# Editing a nanobody against a Hahella globin

The target is a globin from an unclassified Hahella, and the site poses a problem of mixed chemistry. Its largely helical surface sets charged and polar side chains among nonpolar ones, so a binder must cover the greasy patches without stranding a charge or a hydrogen-bonding group. All structures and binding outcomes here come from computed models of the complex, not from measurement.

Target sequence: MNDNSTRLVSEYNLNTFRDSFARCFCDVDSDVRFVDDFYVRLKASDANVSAIFNRRPIERQVHAVRSAVYALEEYATNGRPDDTLRLIEASHNHQTMGLTPCMYELWLSCLLETVLRHDHAYSDEVRQAWELTLRPGIDYLKQTLIAEIHVAEDIEEGKTNAPE

Starting nanobody: EVKLVESGGGLVQPGGSLRLSCAASGSASLLFVMGWYRQTPGKQRDLVADIFRYGFAIYGDSVKGRFTISRDNTKNTVYLQMNSLKPEDTAVYYCYGVTFADEEYWGQGTQVTVSS

The two are predicted to dock like this:
């Protein structure tokens, strides 16, 4: 590993997060239980969120969640998006999907509630570790979406500058 | 928009092999999953195989060990190598792709017939 990376989360919180992740995602059956609960909760939280997500074979859903969490963790470790996070960003173009910044907050909130139910060693420290590890990547995605919305609004109105 | 075009279907004897290909065009680089479903008349489409952009593959139980899925991200193409074919594998095989935003895209399907 080269030294260009910039870590955005303490090693303690990253390790606490990784230990909790391993407790929640420890085999095929636990992966399925976690992800099924997560998507049920996510789809119940908002009708627009429900319309964006399709029901998939559970195994694909598991890998989608694992890939997203891994990409957010990598962002916190390296200070920049990897190929997976860039793919998530490109897929979530506001004009194509109707995503809003608050939907990322709902996603994170639903995920944290699911950890509470599935981590037998859950604590405030674990909750904090998940949030501190995933928050930088979530904020990155929100910022890119906000910028995309502003560009689209300026084009529709014939403006070249964002309002300040 | 993503467009998927299948090729490689046909008639084959039991124990034989076929290789399916599916080329994606348009915004195909957005597909984090590509794969194959199959459908017999009167049934739901069944998962045959998924392959993620990072190379991990998932197989339906009835095809494990006989089918191999692979993906070329530079060509946005997925391949399904089907060996040891059985009459039960007879179906229309649909290529599909899905983005991280759960946008699904489907091909028109290609018939595979395993018959003596």
């Amino acid at each position: 590993m080269n030294d260009n990376s910039t870590r955005l989360v303490s090693e303690y919180n990253l390790n606490t997060f990784r230990d909790s992740f391993a407790r929640c995602f420890c085999d095929v059956d636990s992966d399925v239980r976690f992800v099924d609960d997560f998507y049920v909760r996510l789809k119940a939280s908002d009708a627009n969120v429900s319309a964006i997500f399709n029901r998939r074979p559970i195994e694909r859903q598991v890998h989608a969640v694992r890939s997203a969490v891994y990409a957010l963790e990598e962002y916190a470790t390296n200070g920049r998006p990897d190929d997976t996070l860039r793919l998530i960003e490109a897929s979530h173009n506001h004009q194509t999907m109707g995503l809003t910044p608050c939907m990322y907050e709902l996603w994170l909130s639903c995920l944290l509630e699911t950890v509470l139910r599935h981590d037998h060693a859950y604590s405030d420290e674990v909750r904090q570790a998940w949030e501190l590890t995933l928050r930088p990547g979530i904020d990155y995605l929100k910022q890119t979406l906000i910028a995309e919305i502003h560009v689209a609004e300026d084009i529709e109105e014939g403006k070249t500058n964002a309002p300040e | 928009e993503v467009k998927l075009v299948e090729s490689g279907g046909g008639l084959v004897q039991p124990g034989g092999s076929l290789r399916l290909s599916c080329a994606a065009s348009g915004s195909a680089s957005l597909l984090f999953v590509m794969g194959w479903y199959r459908q017999t008349p009167g049934k739901q489409r069944d998962l045959v195989a998924d392959i993620f952009r990072y190379g991990f593959a998932i197989y339906g139980d009835s095809v494990k060990g006989r089918f191999t899925i692979s993906r070329d991200n530079t060509k946005n193409t997925v391949y399904l190598q089907m060996n040891s074919l059985k009459p039960e594998d007879t179906a229309v095989y649909y290529c599909y792709g899905v983005t991280f935003a759960d946008e699904e895209y489907w091909g028109q399907g290609t018939q595979v017939t395993v018959s003596s």

Residues are numbered sequentially along each chain, not by an antibody scheme. Edits are always in the binder, and each is made on the working design, the best so far.

## L30E

Introducing L30E decreases predicted affinity. The binder's Leu30, in CDR1, rests against the target's Ala90, and with glutamate there the complex has no reliable pose. A carboxylate is plausibly a poor partner for a methyl group.

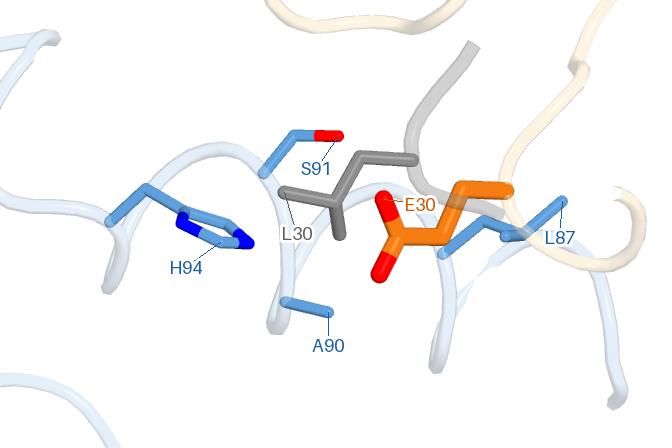
L30E is shown near target Leu87, Ala90, Ser91 and His94, with the old side chain gray, the new one orange and target residues blue. The close-ups each come from a single predicted structure, whose polar contacts are dashed; some don't hold up in repeat predictions, and the text doesn't count them.

## A28V + L30R + F52S

The A28V + L30R + F52S variant is expected to bind far more strongly, and it becomes the working design. In CDR1, position 28 has no steady contact before or after, while Arg30 lies against the target's Leu87 where Leu30 met Ala90. In CDR2, Phe52 leaned on the target's Arg60 and His63, whereas Ser52 only grazes His63 and Ser67.

The pose shifts. The binder's Phe32 and Val33 now touch His63, with Val33 leaving Arg60. Its Asp50 trades a salt bridge with Arg60 for a hydrogen bond to His63, and its Tyr54 gives up bonding to that histidine. Removing the phenyl ring may let the loops settle around His63, but no single edit can be credited.

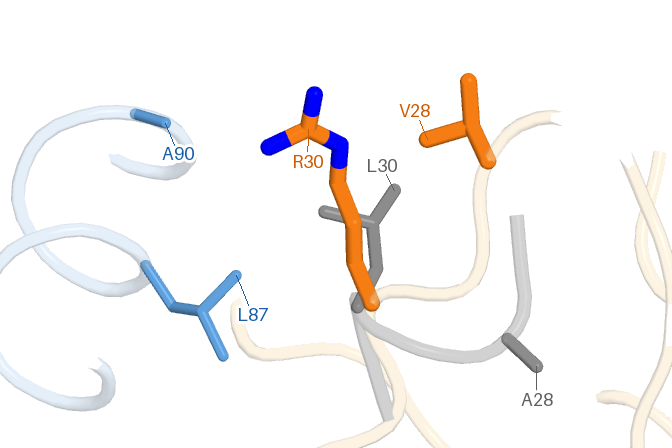
L30R and A28V are shown with target Leu87 and Ala90, the old binder laid onto the new pose.

## S52Y

Relative to the working design, S52Y is predicted to bind far worse. Ser52 sits at the edge of contact with the target's His63 and Ser67, and tyrosine leaves the binder without a dependable placement. The shifted pose probably has no room for a ring here.

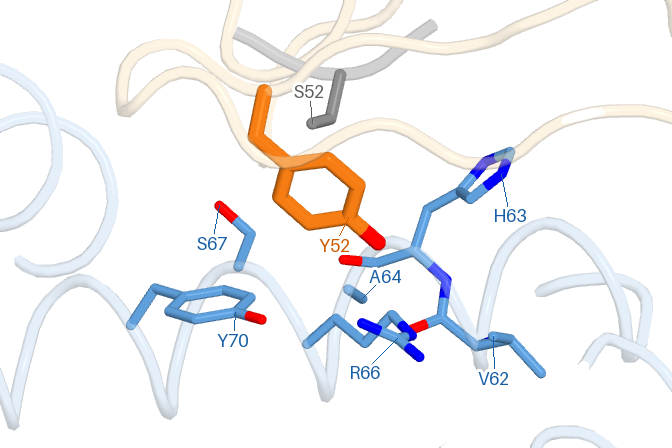
S52Y is shown with target His63, Ser67 and their neighbors.

## V33I + D50I + R53Y

Modeled together, V33I + D50I + R53Y appear to impair binding severely. The binder's Val33 and Asp50 both meet the target's His63, and its Arg53 lies along Leu87. The variant has no trustworthy pose. Isoleucine cannot keep the aspartate's hydrogen bond, but added bulk at 33 or the change at 53 could also be responsible.

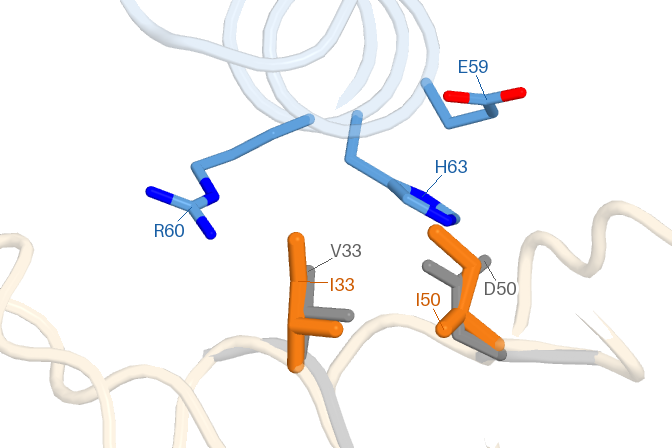
D50I and V33I are shown with target Glu59, Arg60 and His63, the variant laid onto the earlier pose.

## E104W

Next to the working design, the E104W variant binds worse in the prediction. Glu104, in CDR3, forms a salt bridge with the target's Arg60. Tryptophan keeps the contact but cannot pair with the charge, which suggests that an acid serves this arginine better than an aromatic face does.

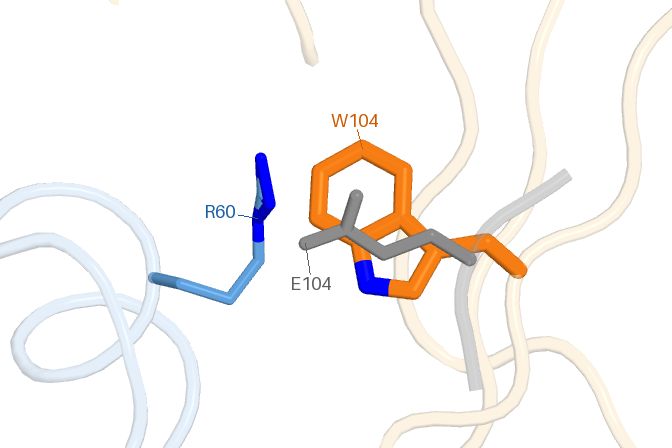
E104W is shown with target Arg60.

## R30L + S52N + Y54K

Introducing R30L + S52N + Y54K sharply decreases computed affinity, and the pose moves. The binder's Tyr54 spans the target's Ser67, Tyr70, Ala71 and Thr84, hydrogen-bonding to Asp82 and the Ala71 backbone. Lysine retains only Tyr70. Leu30 merely brushes the target's Leu87, and Asn52 makes the same faint contacts as serine. The lost ring is the most visible damage, though it is not tested alone.

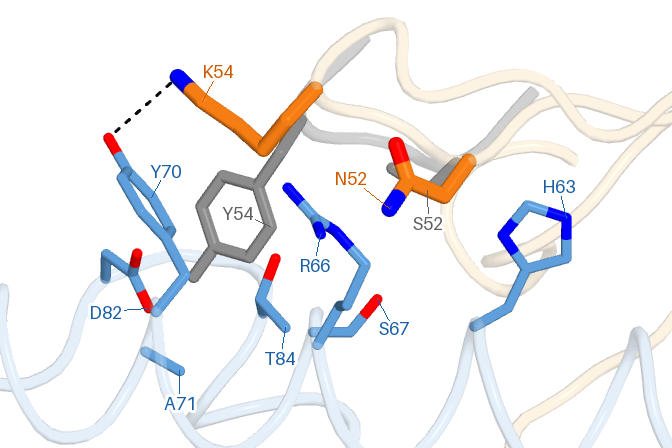
Y54K and S52N are shown with target His63, Ser67, Tyr70, Ala71, Asp82 and Thr84.

## Y54F + F56L + T99K

The Y54F + F56L + T99K variant is expected to show much weaker binding, and no convincing complex emerges. Phenylalanine at 54 lacks the hydroxyl that tyrosine offers for hydrogen bonding. Leucine replaces the ring of Phe56, which lay against the target's His63 and Arg66, and lysine adds charge at a CDR3 position that had no steady contact. Their effects cannot be separated.

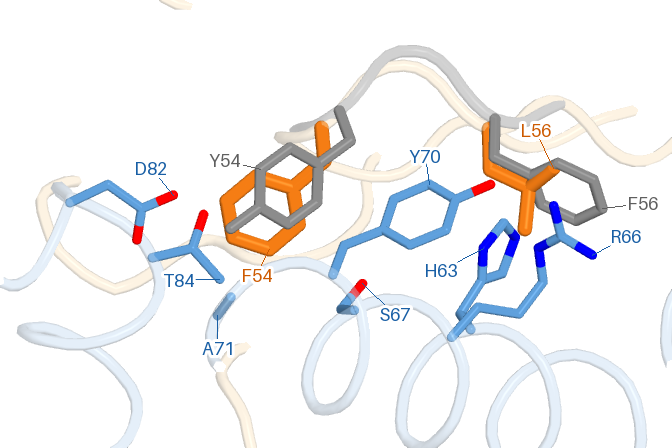
Y54F and F56L are shown with target His63, Arg66, Tyr70 and Asp82, the variant laid onto the earlier pose.

## Y54T + A101S + D102L

Relative to the working design, Y54T + A101S + D102L is predicted to bind far worse, with its placement unresolved. Threonine is probably too short to cover the patch under the binder's Tyr54, and leucine cannot keep Asp102's salt bridge to the target's Arg60. Ala101 only skimmed the target's Arg55 and Ser91, so the other two edits are likelier causes.

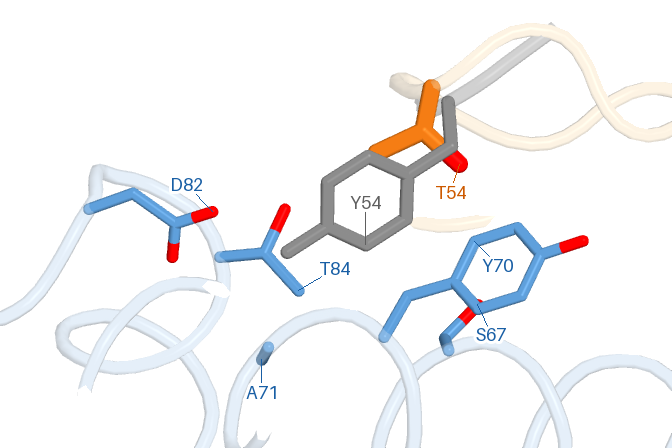
Y54T is shown with target Ser67, Tyr70, Ala71, Asp82 and Thr84, the variant laid onto the earlier pose.

## S52N

Modeled alone, S52N appears to impair binding greatly. Asparagine presses against the target's His63 and gains a hydrogen bond to Ser67, while the binder's Arg30 loses Leu87. More contact at 52 evidently does not help; as with tyrosine, the larger side chain may crowd the fit. This edit could also account for much of the loss in R30L + S52N + Y54K.

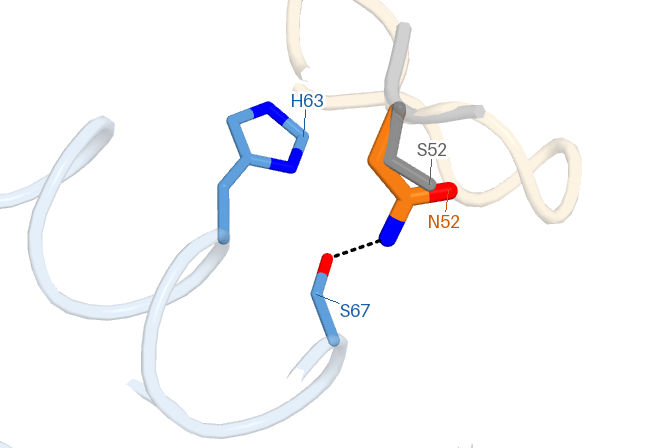
S52N is shown with target His63 and Ser67.

## F56D

Next to the working design, the F56D variant is predicted to bind about equally well, and it is not carried forward. Aspartate gives up the ring's contact with the target's His63, but forms a salt bridge with Arg66 and a hydrogen bond to Tyr70. The binder's Tyr54 also gains a hydrogen bond to Thr84. The polar gains seem to offset the lost aromatic surface.

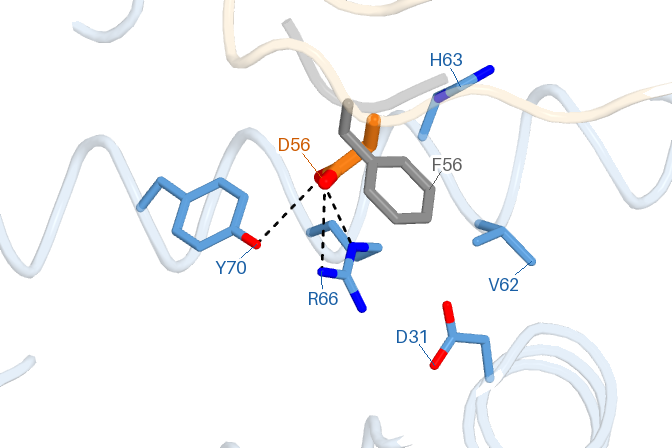
F56D is shown with target Asp31, Val62, His63, Arg66 and Tyr70.

## F32L + S52A + F56R

Introducing F32L + S52A + F56R greatly decreases predicted affinity and leaves the pose uncertain. Leucine removes the ring that met the target's His63 and Ala64, and alanine removes the hydroxyl at 52. Arginine at 56 would bring a positive charge near the target's Arg66, where an acid is tolerated. Repulsion is plausible but is not isolated here.

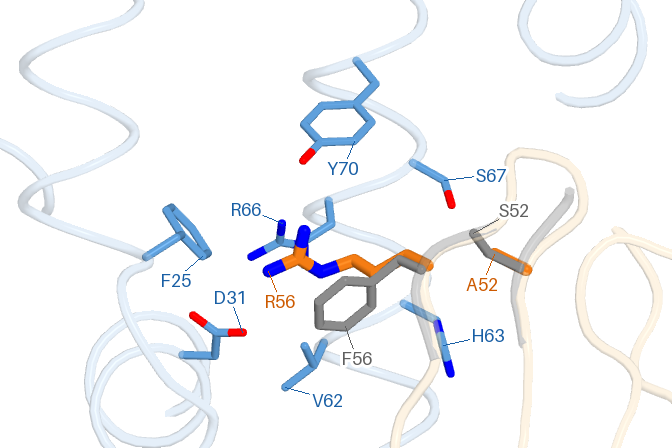
F56R and S52A are shown with target His63, Arg66, Ser67 and Tyr70, the variant laid onto the earlier pose.

## V33T

The V33T variant is expected to bind far more weakly. The binder's Val33 sits against the target's His63, and with threonine the model finds no firm arrangement. The two side chains are nearly the same shape, so the likely cost is a hydroxyl placed where a methyl group is needed.

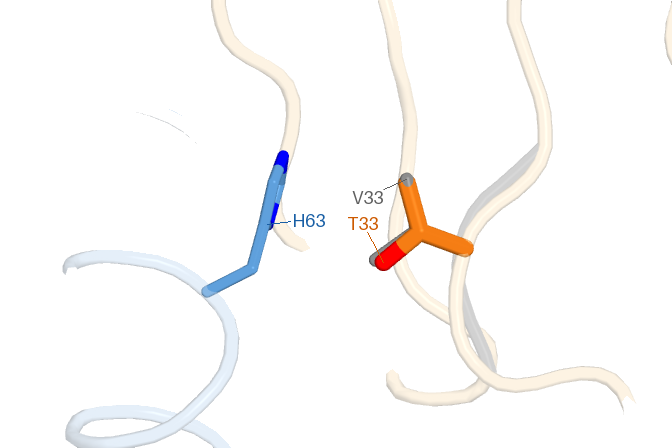
V33T is shown with target His63, the variant laid onto the earlier pose.

## R30L + I51L + Y54A

Relative to the working design, R30L + I51L + Y54A is computed to bind far worse. Leu30 again only brushes the target's Leu87, and position 51 stays marginal to His63. Alanine at 54 keeps Tyr70 but loses the rest of the tyrosine's contacts, including its hydrogen bonds. That is the likeliest cause, although the other edits may contribute.

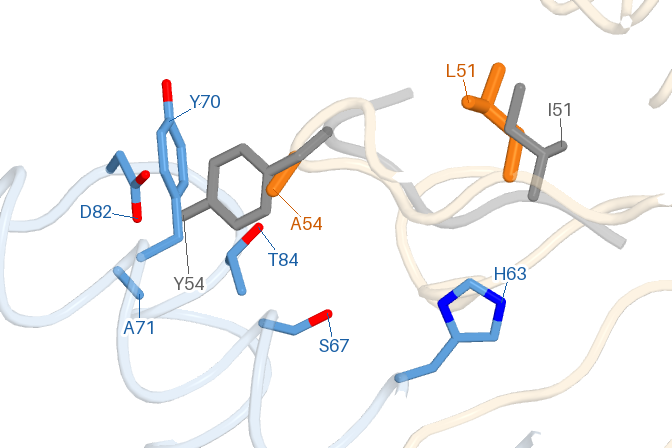
Y54A and I51L are shown with target His63, Ser67, Tyr70, Ala71, Asp82 and Thr84.

## A101G

When A101G is modeled, it appears to leave binding essentially unaffected, and the working design keeps alanine. Ala101 lies just within reach of the target's Arg55 and Ser91, and glycine still skims Ser91. This CDR3 methyl group seems to contribute little.

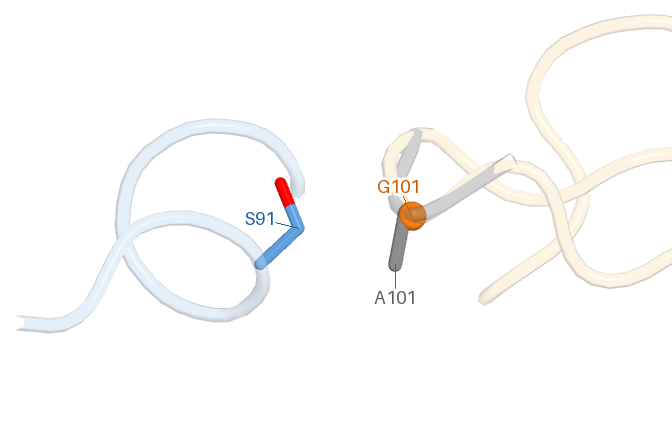
A101G is shown with target Ser91.

## F32I

Next to the working design, the F32I variant binds much worse in the prediction. The binder's Phe32 covers the target's His63 and Ala64, whereas isoleucine meets Ser67 and Thr84. A new hydrogen bond from the binder's Tyr54 to Thr84 does not compensate. Being nonpolar is apparently not enough here, and the ring's shape or reach probably matters.

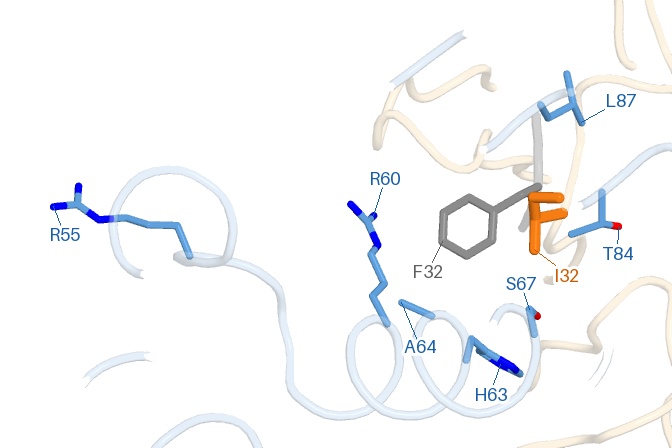
F32I is shown with target His63, Ala64, Ser67, Thr84 and their neighbors.

## F32Y + D50Y + Y54R

Introducing F32Y + D50Y + Y54R steeply decreases modeled affinity, and no credible pose remains. The edits add a hydroxyl to the ring beside the target's Ala64, replace the acid bonded to His63 with a bulky ring, and put a flexible cation in place of the binder's Tyr54. Any of these could disrupt the fit.

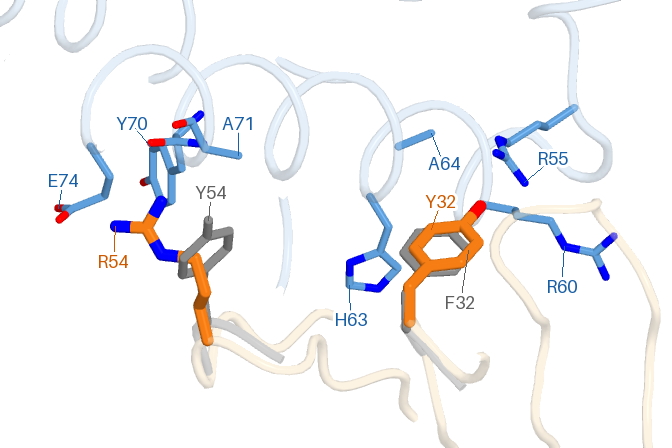
F32Y and Y54R are shown with target His63, Ala64, Tyr70, Ala71 and Glu74, the variant laid onto the earlier pose.

## V28A

The V28A variant is expected to show stronger binding, and it becomes the working design. Neither valine nor the restored alanine touches the target steadily, and the binder's Arg30 loses its contact with Leu87, so the contacts do not explain the gain. The reversal does indicate that the earlier improvement came from L30R, F52S or both.

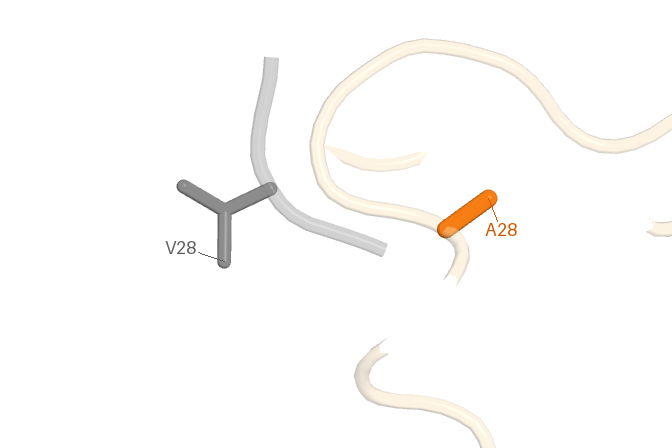
V28A is shown with the old binder laid onto the new pose and no target residue close enough to draw.

## S52G + Y54H + A101G

Relative to the working design, S52G + Y54H + A101G is predicted to bind worse. Histidine at 54 keeps the target's Tyr70 and Thr84 but loses Ser67, Ala71 and the hydrogen bond to Asp82. Gly52 grazes only His63, and Gly101 still skims Ser91. Since A101G was neutral earlier, the CDR2 edits are the likelier causes. The loss is milder than in the other designs that replace Tyr54, perhaps because a ring remains.

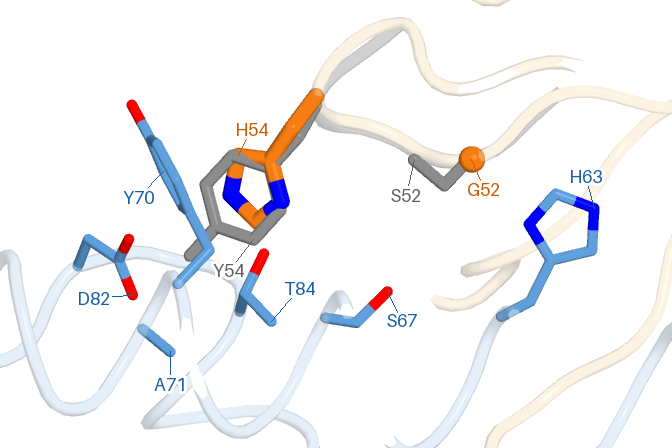
Y54H and S52G are shown with target His63, Ser67, Tyr70, Ala71, Asp82 and Thr84.

## The final design

The best design overall is the starting nanobody with L30R + F52S. It is predicted to bind far better than the start, and its interface is modeled with confidence.

Final sequence: EVKLVESGGGLVQPGGSLRLSCAASGSASRLFVMGWYRQTPGKQRDLVADISRYGFAIYGDSVKGRFTISRDNTKNTVYLQMNSLKPEDTAVYYCYGVTFADEEYWGQGTQVTVSS

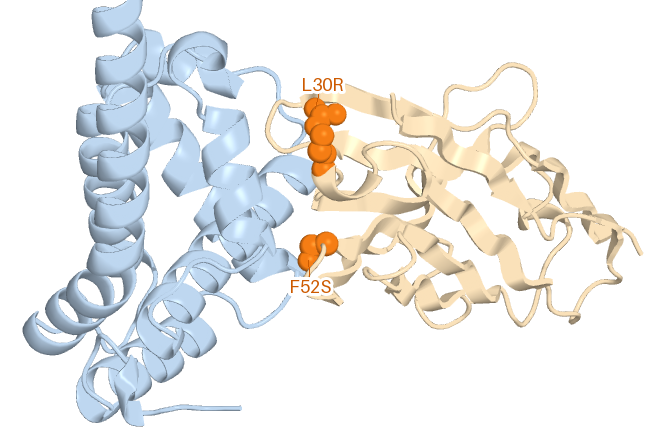
The whole final complex is shown with the target pale blue, the binder pale orange and the side chains that differ from the start as orange spheres.

## What this target wants

The predictions favor a close, mostly nonpolar enclosure of the target's His63, formed by the binder's Phe32, Val33, Phe56 and Ile58, with Asp50 supplying a hydrogen bond. Single edits support a ring at 32, a nonpolar side chain at 33 and a small one at 52, where serine fares best. Position 56 accepts either phenylalanine or an aspartate paired with the target's Arg66.

They also favor tyrosine at 54, covering the target's Ser67, Tyr70, Ala71 and Thr84 and bonding to Asp82. Every design that replaces it loses ground, though each carries other edits. In CDR3, acids at 102 and 104 pair with the target's Arg60, and Asp102 also reaches Arg56. The binder's Phe100 covers the target's Thr84, Leu87 and Ile88, and its Arg53 pairs with Asp83, but neither is tested alone.

Away from the main contacts, the models prefer alanine to valine at 28 and accept glycine at 101. Arginine stays at 30 without a clear role, and glutamate there fares worse than leucine in the starting design. The predictions disfavor bulk at 52, polarity at 33, isoleucine at 32 and trading the acid at 104 for tryptophan.